# A nanobody against a bacterial DUF309 protein

The surface this nanobody covers on its target, a bacterial DUF309 domain-containing protein, is a patchwork of helix and loop. It takes in the N-terminal segment, parts of neighbouring helices and a loop near the C-terminus. All structures and binding outcomes here come from prediction, and none has been measured.

Target sequence: MSIHNPDRKRYTTIPFPARKFIPGKSIHPDRDPHGSHIPSLPKLDKDLHQDNWMNSQHYLYAVDLFNFGFWWEAHEVLEKIWVHSGKKSSTAIFIQGLIQIAAALLKDSQNISQGAKNLQSKGLPKLKSQSGVYLGIDVGQFVSEIERYFSGEVMDLPEIILQEKVEDI

Starting nanobody: EVQLQESGGGLVQAGGSLRLSCAASGSISDFDIVGWYRQAPGKQREVVAVILMFGKIRYVDSVKGRFTISRDNAKNTVYLQMNSLKPEDTAVYYCNVLALSNPDANEWGKGTLVTVSS

The two are predicted to dock like this:
Amino acid sequence: MSIHNPDRKRYTTIPFPARKFIPGKSIHPDRDPHGSHIPSLPKLDKDLHQDNWMNSQHYLYAVDLFNFGFWWEAHEVLEKIWVHSGKKSSTAIFIQGLIQIAAALLKDSQNISQGAKNLQSKGLPKLKSQSGVYLGIDVGQFVSEIERYFSGEVMDLPEIILQEKVEDI
Amino acid sequence: EVQLQESGGGLVQAGGSLRLSCAASGSISDFDIVGWYRQAPGKQREVVAVILMFGKIRYVDSVKGRFTISRDNAKNTVYLQMNSLKPEDTAVYYCNVLALSNPDANEWGKGTLVTVSS
Repeated sequence: MSIHNPDRKRYTTIPFPARKFIPGKSIHPDRDPHGSHIPSLPKLDKDLHQDNWMNSQHYLYAVDLFNFGFWWEAHEVLEKIWVHSGKKSSTAIFIQGLIQIAAALLKDSQNISQGAKNLQSKGLPKLKSQSGVYLGIDVGQFVSEIERYFSGEVMDLPEIILQEKVEDI
Repeated sequence: EVQLQESGGGLVQAGGSLRLSCAASGSISDFDIVGWYRQAPGKQREVVAVILMFGKIRYVDSVKGRFTISRDNAKNTVYLQMNSLKPEDTAVYYCNVLALSNPDANEWGKGTLVTVSS
């Protein structure tokens, strides 16, 4: 098995950008006439909440972007959610944590180790501000995956797995 | 679709060196992750070394300092330089190229056997 499961679940059918943005090496998507752009998404009209996250195309697409290595793009989409959420709610703090972890993965993949460590130190406490399943994420499991990846204990890239429904099995 | 062919395996004494090559039938520059994996008898295939999409190189702990992964995009080739070989490195070695956003862009070679005698 490769270090990335190519059969990772997608939560939307929204097309990925044609290529991943590389800060400092790629033309910024907003300025690239031939470049890859984040697709237009439905209008943000509700604050992201524990009871409505499964209906948020922005959130679901950001998770798809994160899981498929589009970490800069995931960061951009999550920032729109974060700004819309008013920046101080418990949801906004958790989203900021996701933003910082996506940025940490991007820095790590570029061998910018101190930048990646700084972003982890900011993002992990924000994720840990929640417990159990929050916005569909098993927080303990996800934080453990992040910590094990960055420590070098595992080589597998972290994956956000959304628990869309809690039912008796 | 890209096809991969490994070469450079063989029998070597412990402490020796081998250089594996993985020739691709087409361009590998657009793949996000390129890497070497190995499968010892009776074990699951494990990662040995990878080059991630933005240049980061990762090695499994057991080979750090002994193995070096590299790529030559002009030749569509991935290499694994294996030094200070140990009997525990005995395995079939596979190369892999993967585009994260395309499940059909996950290509494996047929493998090359490396046997390290004590």

Numbering runs sequentially along each chain and follows no antibody scheme. Each trial mutates the binder, starting from the best design so far, and residues belong to the binder unless marked as the target's.

## CDR2, CDR3 and CDR1 on the starting interface

Trial 1 changes Lys56 to His in CDR2. One would expect this variant to bind far more weakly than the starting design. Lys56 lies against target Asp108, Ser109 and Asn111, forming a salt bridge with Asp108 and a backbone hydrogen bond with Ser109. The model cannot place the variant reliably, probably because histidine, shorter and mostly uncharged, is a poor partner for the aspartate.

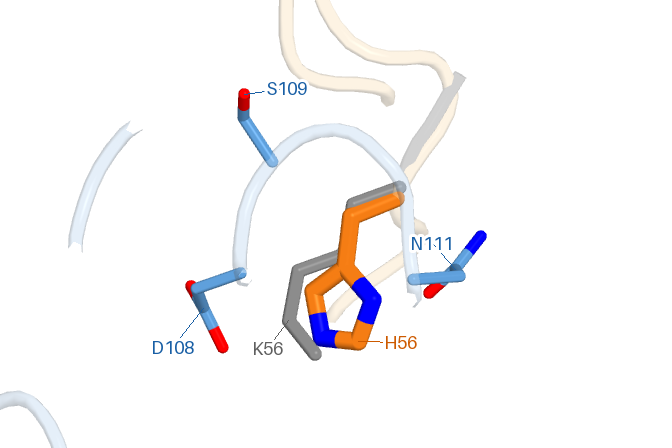
Lys56 to His, overlaid on the earlier pose near target Asp108, Ser109 and Asn111, with the old side chain gray, the new one orange and target residues blue. These views use one predicted model apiece and draw its polar contacts as dashes; only those that persist from model to model count as bonds in the text.

Trial 2 changes Leu100 to Gly in CDR3, and the predicted binding outlook is strongly negative. Leu100 rests against target His4 and Phe68, whereas the variant finds no dependable binding position. Glycine removes that nonpolar surface and loosens the backbone, and either could be costly.

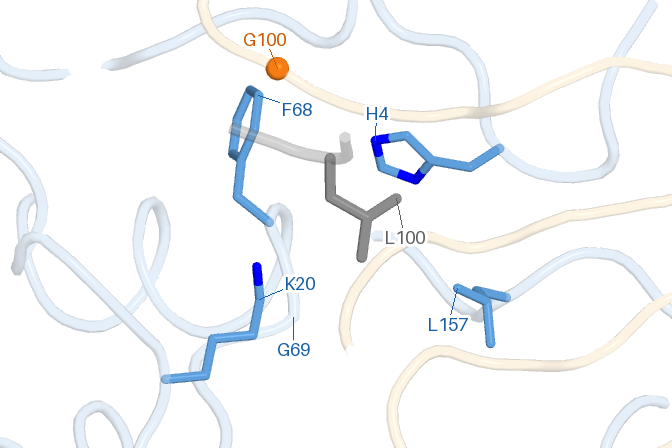
Leu100 to Gly, overlaid on the earlier pose near target His4 and Phe68.

Trial 3 combines Tyr59 to Asp in CDR2 with Leu100 to Phe. With both in place, the binder is predicted to underperform the starting design. Phe100 keeps the leucine's partners, and position 59 still only grazes target Met155. Arg58 gains a hydrogen bond and packing with target Tyr149, but in the framework Tyr37 loses its hydrogen bond to the backbone of target Ile3, and Trp108 leaves target Met1. Either the bulkier ring or the new charge could be responsible.

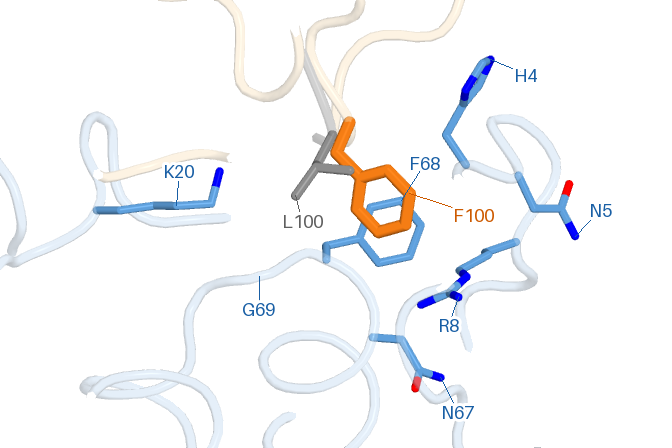
Leu100 to Phe, with target His4, Asn67 and Phe68.

Trial 4 brings Gly55 to Ala, Arg58 to His and Ser101 to Ile. The modelled interface is plausibly much less stable, and its geometry becomes uncertain. Originally, Gly55 skims target Ser109 and Asn111, Arg58 lies along target Met155 and hydrogen bonds to the backbone of target Val154, and Ser101 meets target Phe16 and Phe70. Histidine may lack arginine's reach, or the other two changes may crowd their loops.

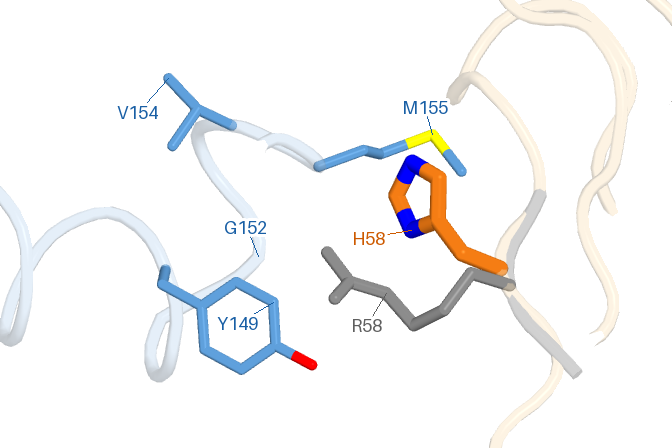
Arg58 to His, overlaid on the earlier pose near target Tyr149, Val154 and Met155.

Trial 5 changes Ile33 to His in CDR1. We would expect much weaker binding than for the starting design. Ile33 makes a hydrophobic contact with target Ile3, and the variant yields no trustworthy complex. A polar ring may suit that spot badly, or may disturb the packing of the binder's own loops. The starting design is still the one carried forward.

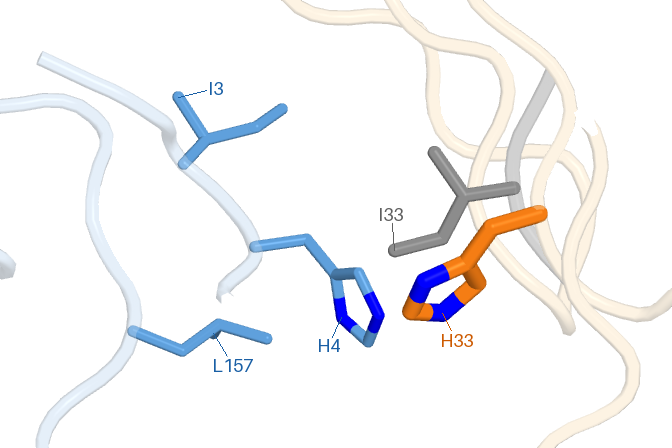
Ile33 to His, with target Ile3, His4 and Leu157.

## CDR3 and the target's N-terminal segment

Trial 6 changes Asp104 to Pro in CDR3. The computed binding outlook is positive, and this becomes the best design so far. Neither residue makes a lasting target contact, so the effect looks indirect. Asn102 now hydrogen bonds to the backbone of target Pro17 and Ala18, and Met53 reaches target Gly69. Proline may favor a useful loop shape, or it may simply help to remove a negative charge from the vicinity of target Asp7.

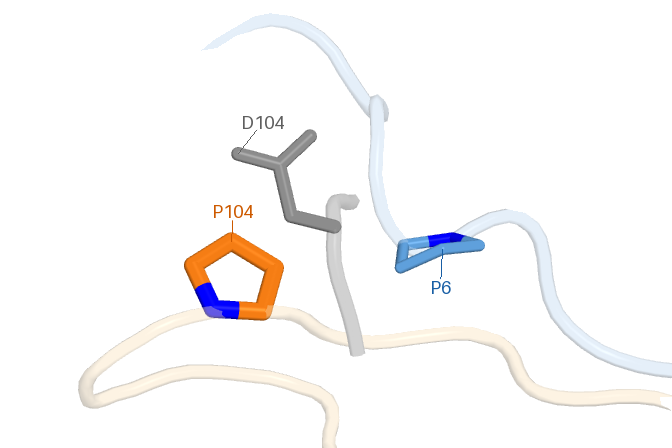
Asp104 to Pro near target Pro6, with the old binder overlaid on the new pose.

Trial 7 combines Leu52 to Ile in CDR2 with Asn96 to Lys and Asn102 to Ser in CDR3. The resulting binder is predicted to outbind the best design so far, and all three mutations are kept. Leu52 only brushed target Ile3 and Tyr149, whereas Ile52 settles against target Leu157, as does Met53. Ser102 trades the asparagine's hydrogen bonds for contact with target Arg10 and Phe68, and Lys96 loses a faint contact with target Ser2.

Nearby, Pro104 reaches target Pro6 and Val47 meets target Met1, while Ile33 and Tyr37 give up contacts around target Ile3. The interface seems to have reseated, and no single mutation can take the credit.

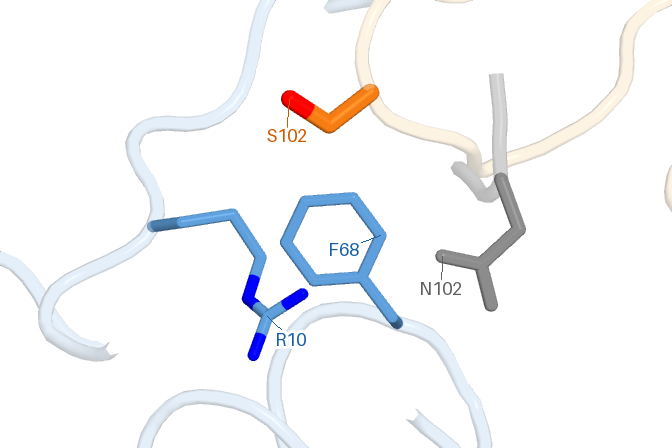
Asn102 to Ser near target Arg10 and Phe68, with the old binder overlaid on the new pose.

Trial 8 pairs Leu100 to Gln with Pro104 to Lys. The predicted interface is plausibly far less stable, with no well-defined docking. Leu100 was covering target Phe68, and Pro104 lay against target Pro6 and Asp7. Both nonpolar side chains give way to flexible polar ones. The glycine result makes me suspect position 100, but this pair cannot settle it.

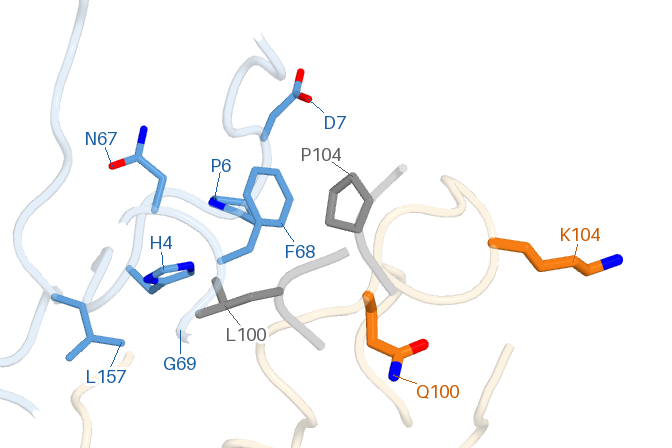
Leu100 to Gln and Pro104 to Lys, overlaid on the earlier pose near target Pro6, Asp7 and Phe68.

Trial 9 pairs Pro104 to Asn with Asn106 to Phe, also in CDR3. One would expect this variant to bind more tightly than the best design so far, and both mutations go forward. Where proline rested against target Pro6 and Asp7, Asn104 hydrogen bonds to Asp7 through backbone and side chain. Asn106 grazed target Pro6, but Phe106 has no persistent target partner. Val47 also leaves target Met1, and Leu98 leaves target Pro6. The hydrogen bonds are a tempting explanation, but the phenylalanine could be acting within the binder.

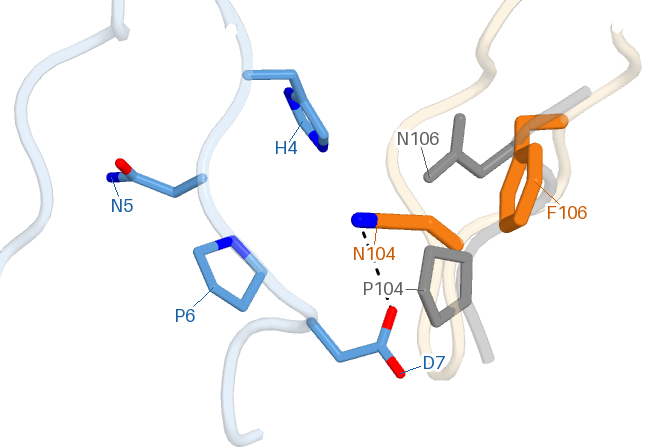
Pro104 to Asn and Asn106 to Phe, with target Pro6 and Asp7.

Trial 10 changes Ser102 to Glu, and the modelled binding outlook is sharply negative. Ser102 fits against target Arg10 and Phe68. A glutamate might seem a natural partner for the arginine, yet it holds no stable contact with the target at all. The site probably favors a small, uncharged side chain.

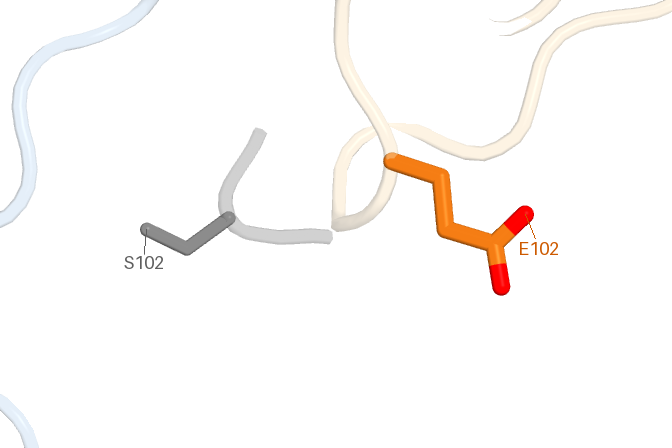
Ser102 to Glu, with the old binder overlaid on the new pose and no target residue close enough to draw.

## Around target Met155, Phe68 and Leu106

Trial 11 changes Tyr59 to Leu. With leucine in place, the binder is predicted to roughly match the best design so far, which stays as it is. Both side chains only skim target Met155, so the aromatic ring seems dispensable at this edge. That does not tell us whether the aspartate of trial 3 was harmless.

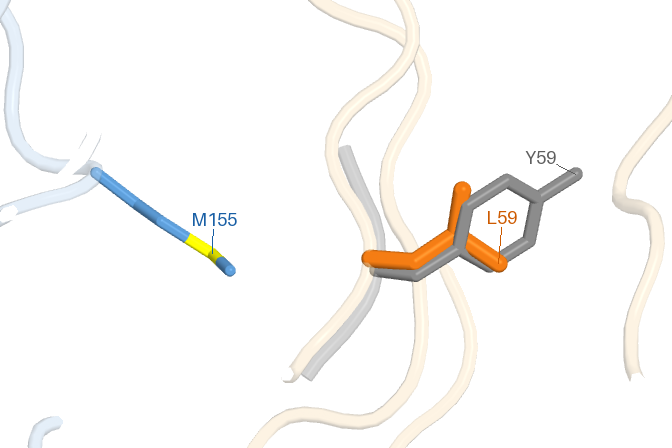
Tyr59 to Leu, with target Met155.

Trial 12 alters CDR3 with Leu98 to Asn, Ser101 to Asp and Ser102 to Val. The computed interface is plausibly much less stable, and the binder's placement is unresolved. Leu98 and Ser101 had only glancing contacts, with target His4 and Phe68 respectively, while Ser102 sat against target Arg10 and Phe68. The lost hydrophobic side chain, the added charge and the branching at 102 are all candidate causes.

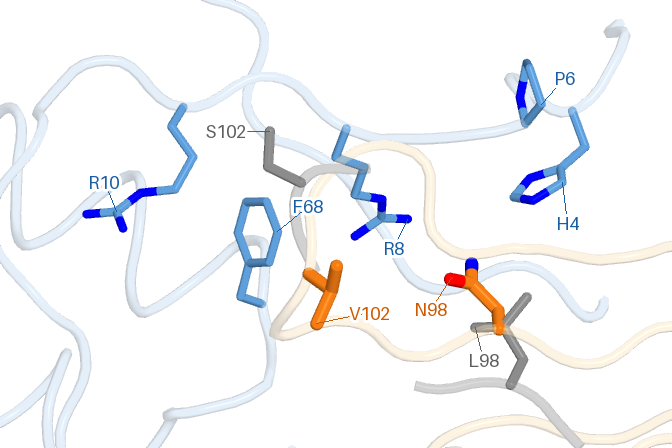
Ser102 to Val and Leu98 to Asn, with target His4, Arg10 and Phe68.

Trial 13 changes Phe54 to Leu in CDR2. We would expect far weaker binding than for the best design so far. The phenyl ring nestles among target Lys20, Ile22, Leu106, Ser109 and Gln110, and leucine holds on to none of them. Met53 also loses target Leu157, and a new hydrogen bond from Ser102 to the backbone of target Arg8 does not appear to compensate. Hydrophobicity alone seems insufficient here, since the site probably needs the ring's size and flat shape.

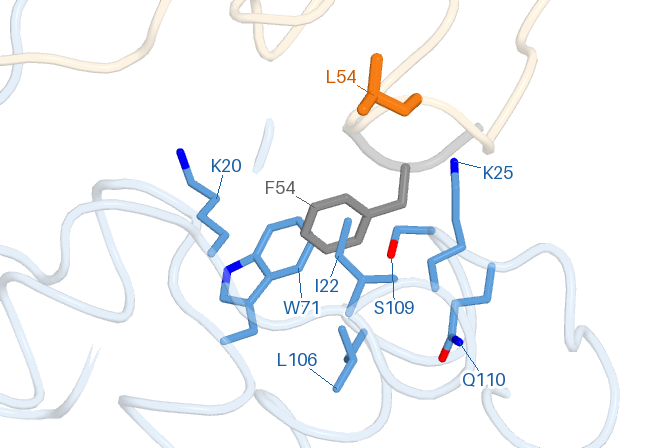
Phe54 to Leu, with target Lys20, Ile22, Leu106, Ser109 and Gln110.

Trial 14 changes Ser101 to Thr. The predicted binding outlook is about neutral, and serine stays. Each residue makes only passing contact with target Phe68. Threonine keeps the hydroxyl, and there seems to be room for its extra methyl group.

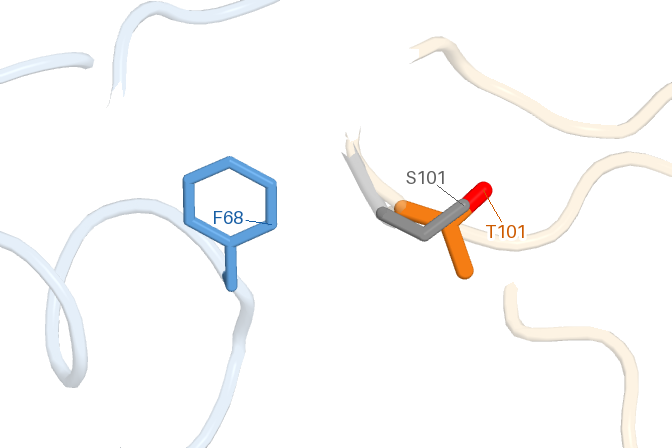
Ser101 to Thr, with target Phe68.

## The polar rim at target Asn5, Asp7 and Asp108

Trial 15 changes Leu98 to Gln. With glutamine there, the binder is predicted to fall short of the best design so far. Leu98 merely brushes target His4, whereas Gln98 lies against target Asn5 and hydrogen bonds to it. Phe54 also gains target Trp71, and Asn104 adds packing with target Asp7. These contacts do not explain the loss. Perhaps leucine supports CDR3 from within, or the new bond fails to repay the cost of stripping water from an amide.

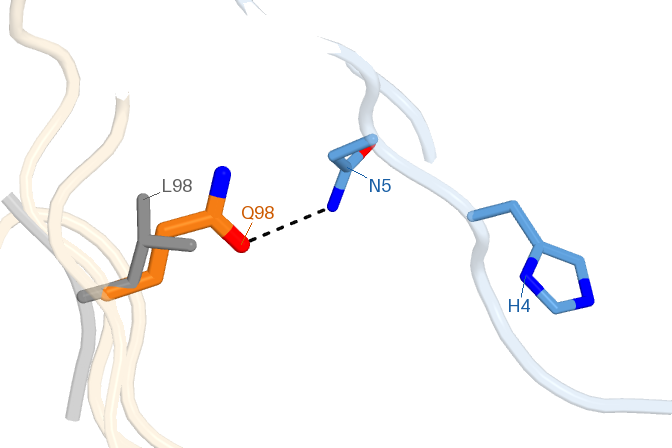
Leu98 to Gln, with target His4 and Asn5.

Trial 16 combines Ser101 to Thr with Asn104 to Pro. The modelled interface is plausibly as stable as before, and neither mutation is kept. Thr101 again grazes target Phe68. Proline exchanges the hydrogen bonds to target Asp7 for packing against target Pro6 and Asp7, and Leu98 regains target Pro6. Since threonine alone was neutral, proline and asparagine look interchangeable at 104. This suggests that the gain in trial 9 owes something to Phe106, although that mutation is never tested alone.

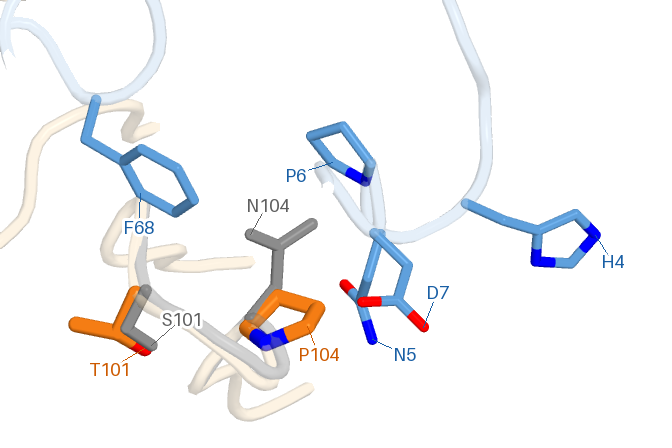
Asn104 to Pro and Ser101 to Thr, with target Pro6, Asp7 and Phe68.

Trial 17 brings Phe54 to Ser, Lys56 to Tyr and Asn104 to Leu. One would expect much weaker binding, and the model offers no credible arrangement of the complex. The variant lacks the ring beside target Leu106, the charge that pairs with target Asp108 and the amide that bonds to target Asp7. Given trials 1 and 13, either CDR2 mutation might suffice, so we learn little about leucine at 104.

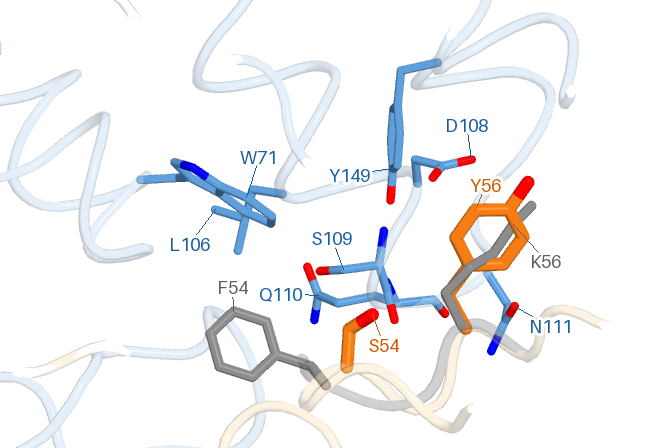
Phe54 to Ser and Lys56 to Tyr, overlaid on the earlier pose near target Leu106, Asp108 and Ser109.

Trial 18 pairs Lys56 to Arg with Ser101 to Asp. The computed binding outlook is strongly negative, and the docking is uncertain. Arginine keeps the charge that Lys56 offers target Asp108, but its broader tip may fit poorly beside target Ser109. Aspartate puts a charge near target Phe68, where serine made light contact, and it also featured in trial 12. Either mutation could be the cause.

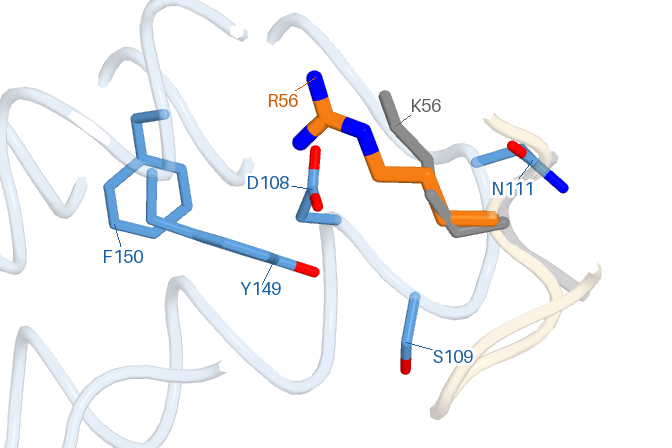
Lys56 to Arg, overlaid on the earlier pose near target Asp108, Ser109 and Asn111.

## The interface as a whole

The best design overall comes from trial 9. Relative to the start it carries Leu52 to Ile, Asn96 to Lys, Asn102 to Ser, Asp104 to Asn and Asn106 to Phe. It is predicted to bind far better, and its interface is modelled with confidence.

Final nanobody: EVQLQESGGGLVQAGGSLRLSCAASGSISDFDIVGWYRQAPGKQREVVAVIIMFGKIRYVDSVKGRFTISRDNAKNTVYLQMNSLKPEDTAVYYCKVLALSSPNAFEWGKGTLVTVSS

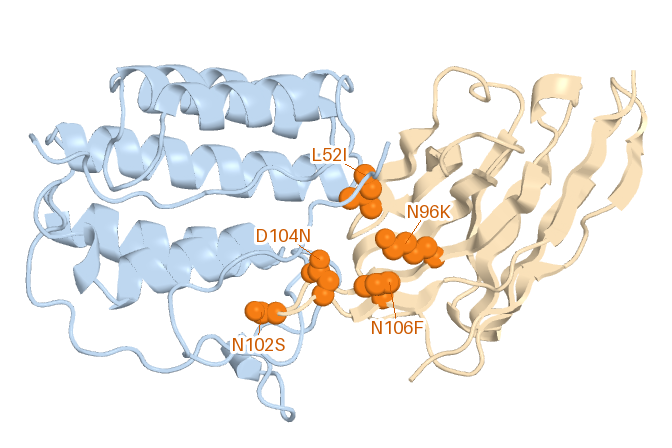
The final complex, with the target pale blue, the binder pale orange and side chains that differ from the start as orange spheres.

The predictions favor a binder anchored through CDR2, with an aromatic ring at 54 between target Ile22 and Leu106 and a lysine at 56 facing target Asp108. Around them, Gly55 makes backbone hydrogen bonds with target Ser109 and Asn111, Ile52 and Met53 cover target Leu157, and Arg58 reaches the backbone of target Tyr149 and Val154. Asp32 in CDR1 pairs with target Lys20. These supporting contacts are not tested individually.

In CDR3, the predictions favor leucine at 100 against target Phe68, a small neutral residue at 102 beside target Arg10, and asparagine or proline at 104 near target Asp7. Leucine is preferred to glutamine at 98, and Phe106 is worth keeping despite its lack of target contact. Position 101 accepts serine or threonine, and 59 accepts tyrosine or leucine.

They argue against shrinking the side chains at 54 or 100, against histidine at 33 or 56, and against acidic residues at 102, 104 and possibly 101. An extra hydrogen bond at the rim is not in itself a reason to expect tighter binding.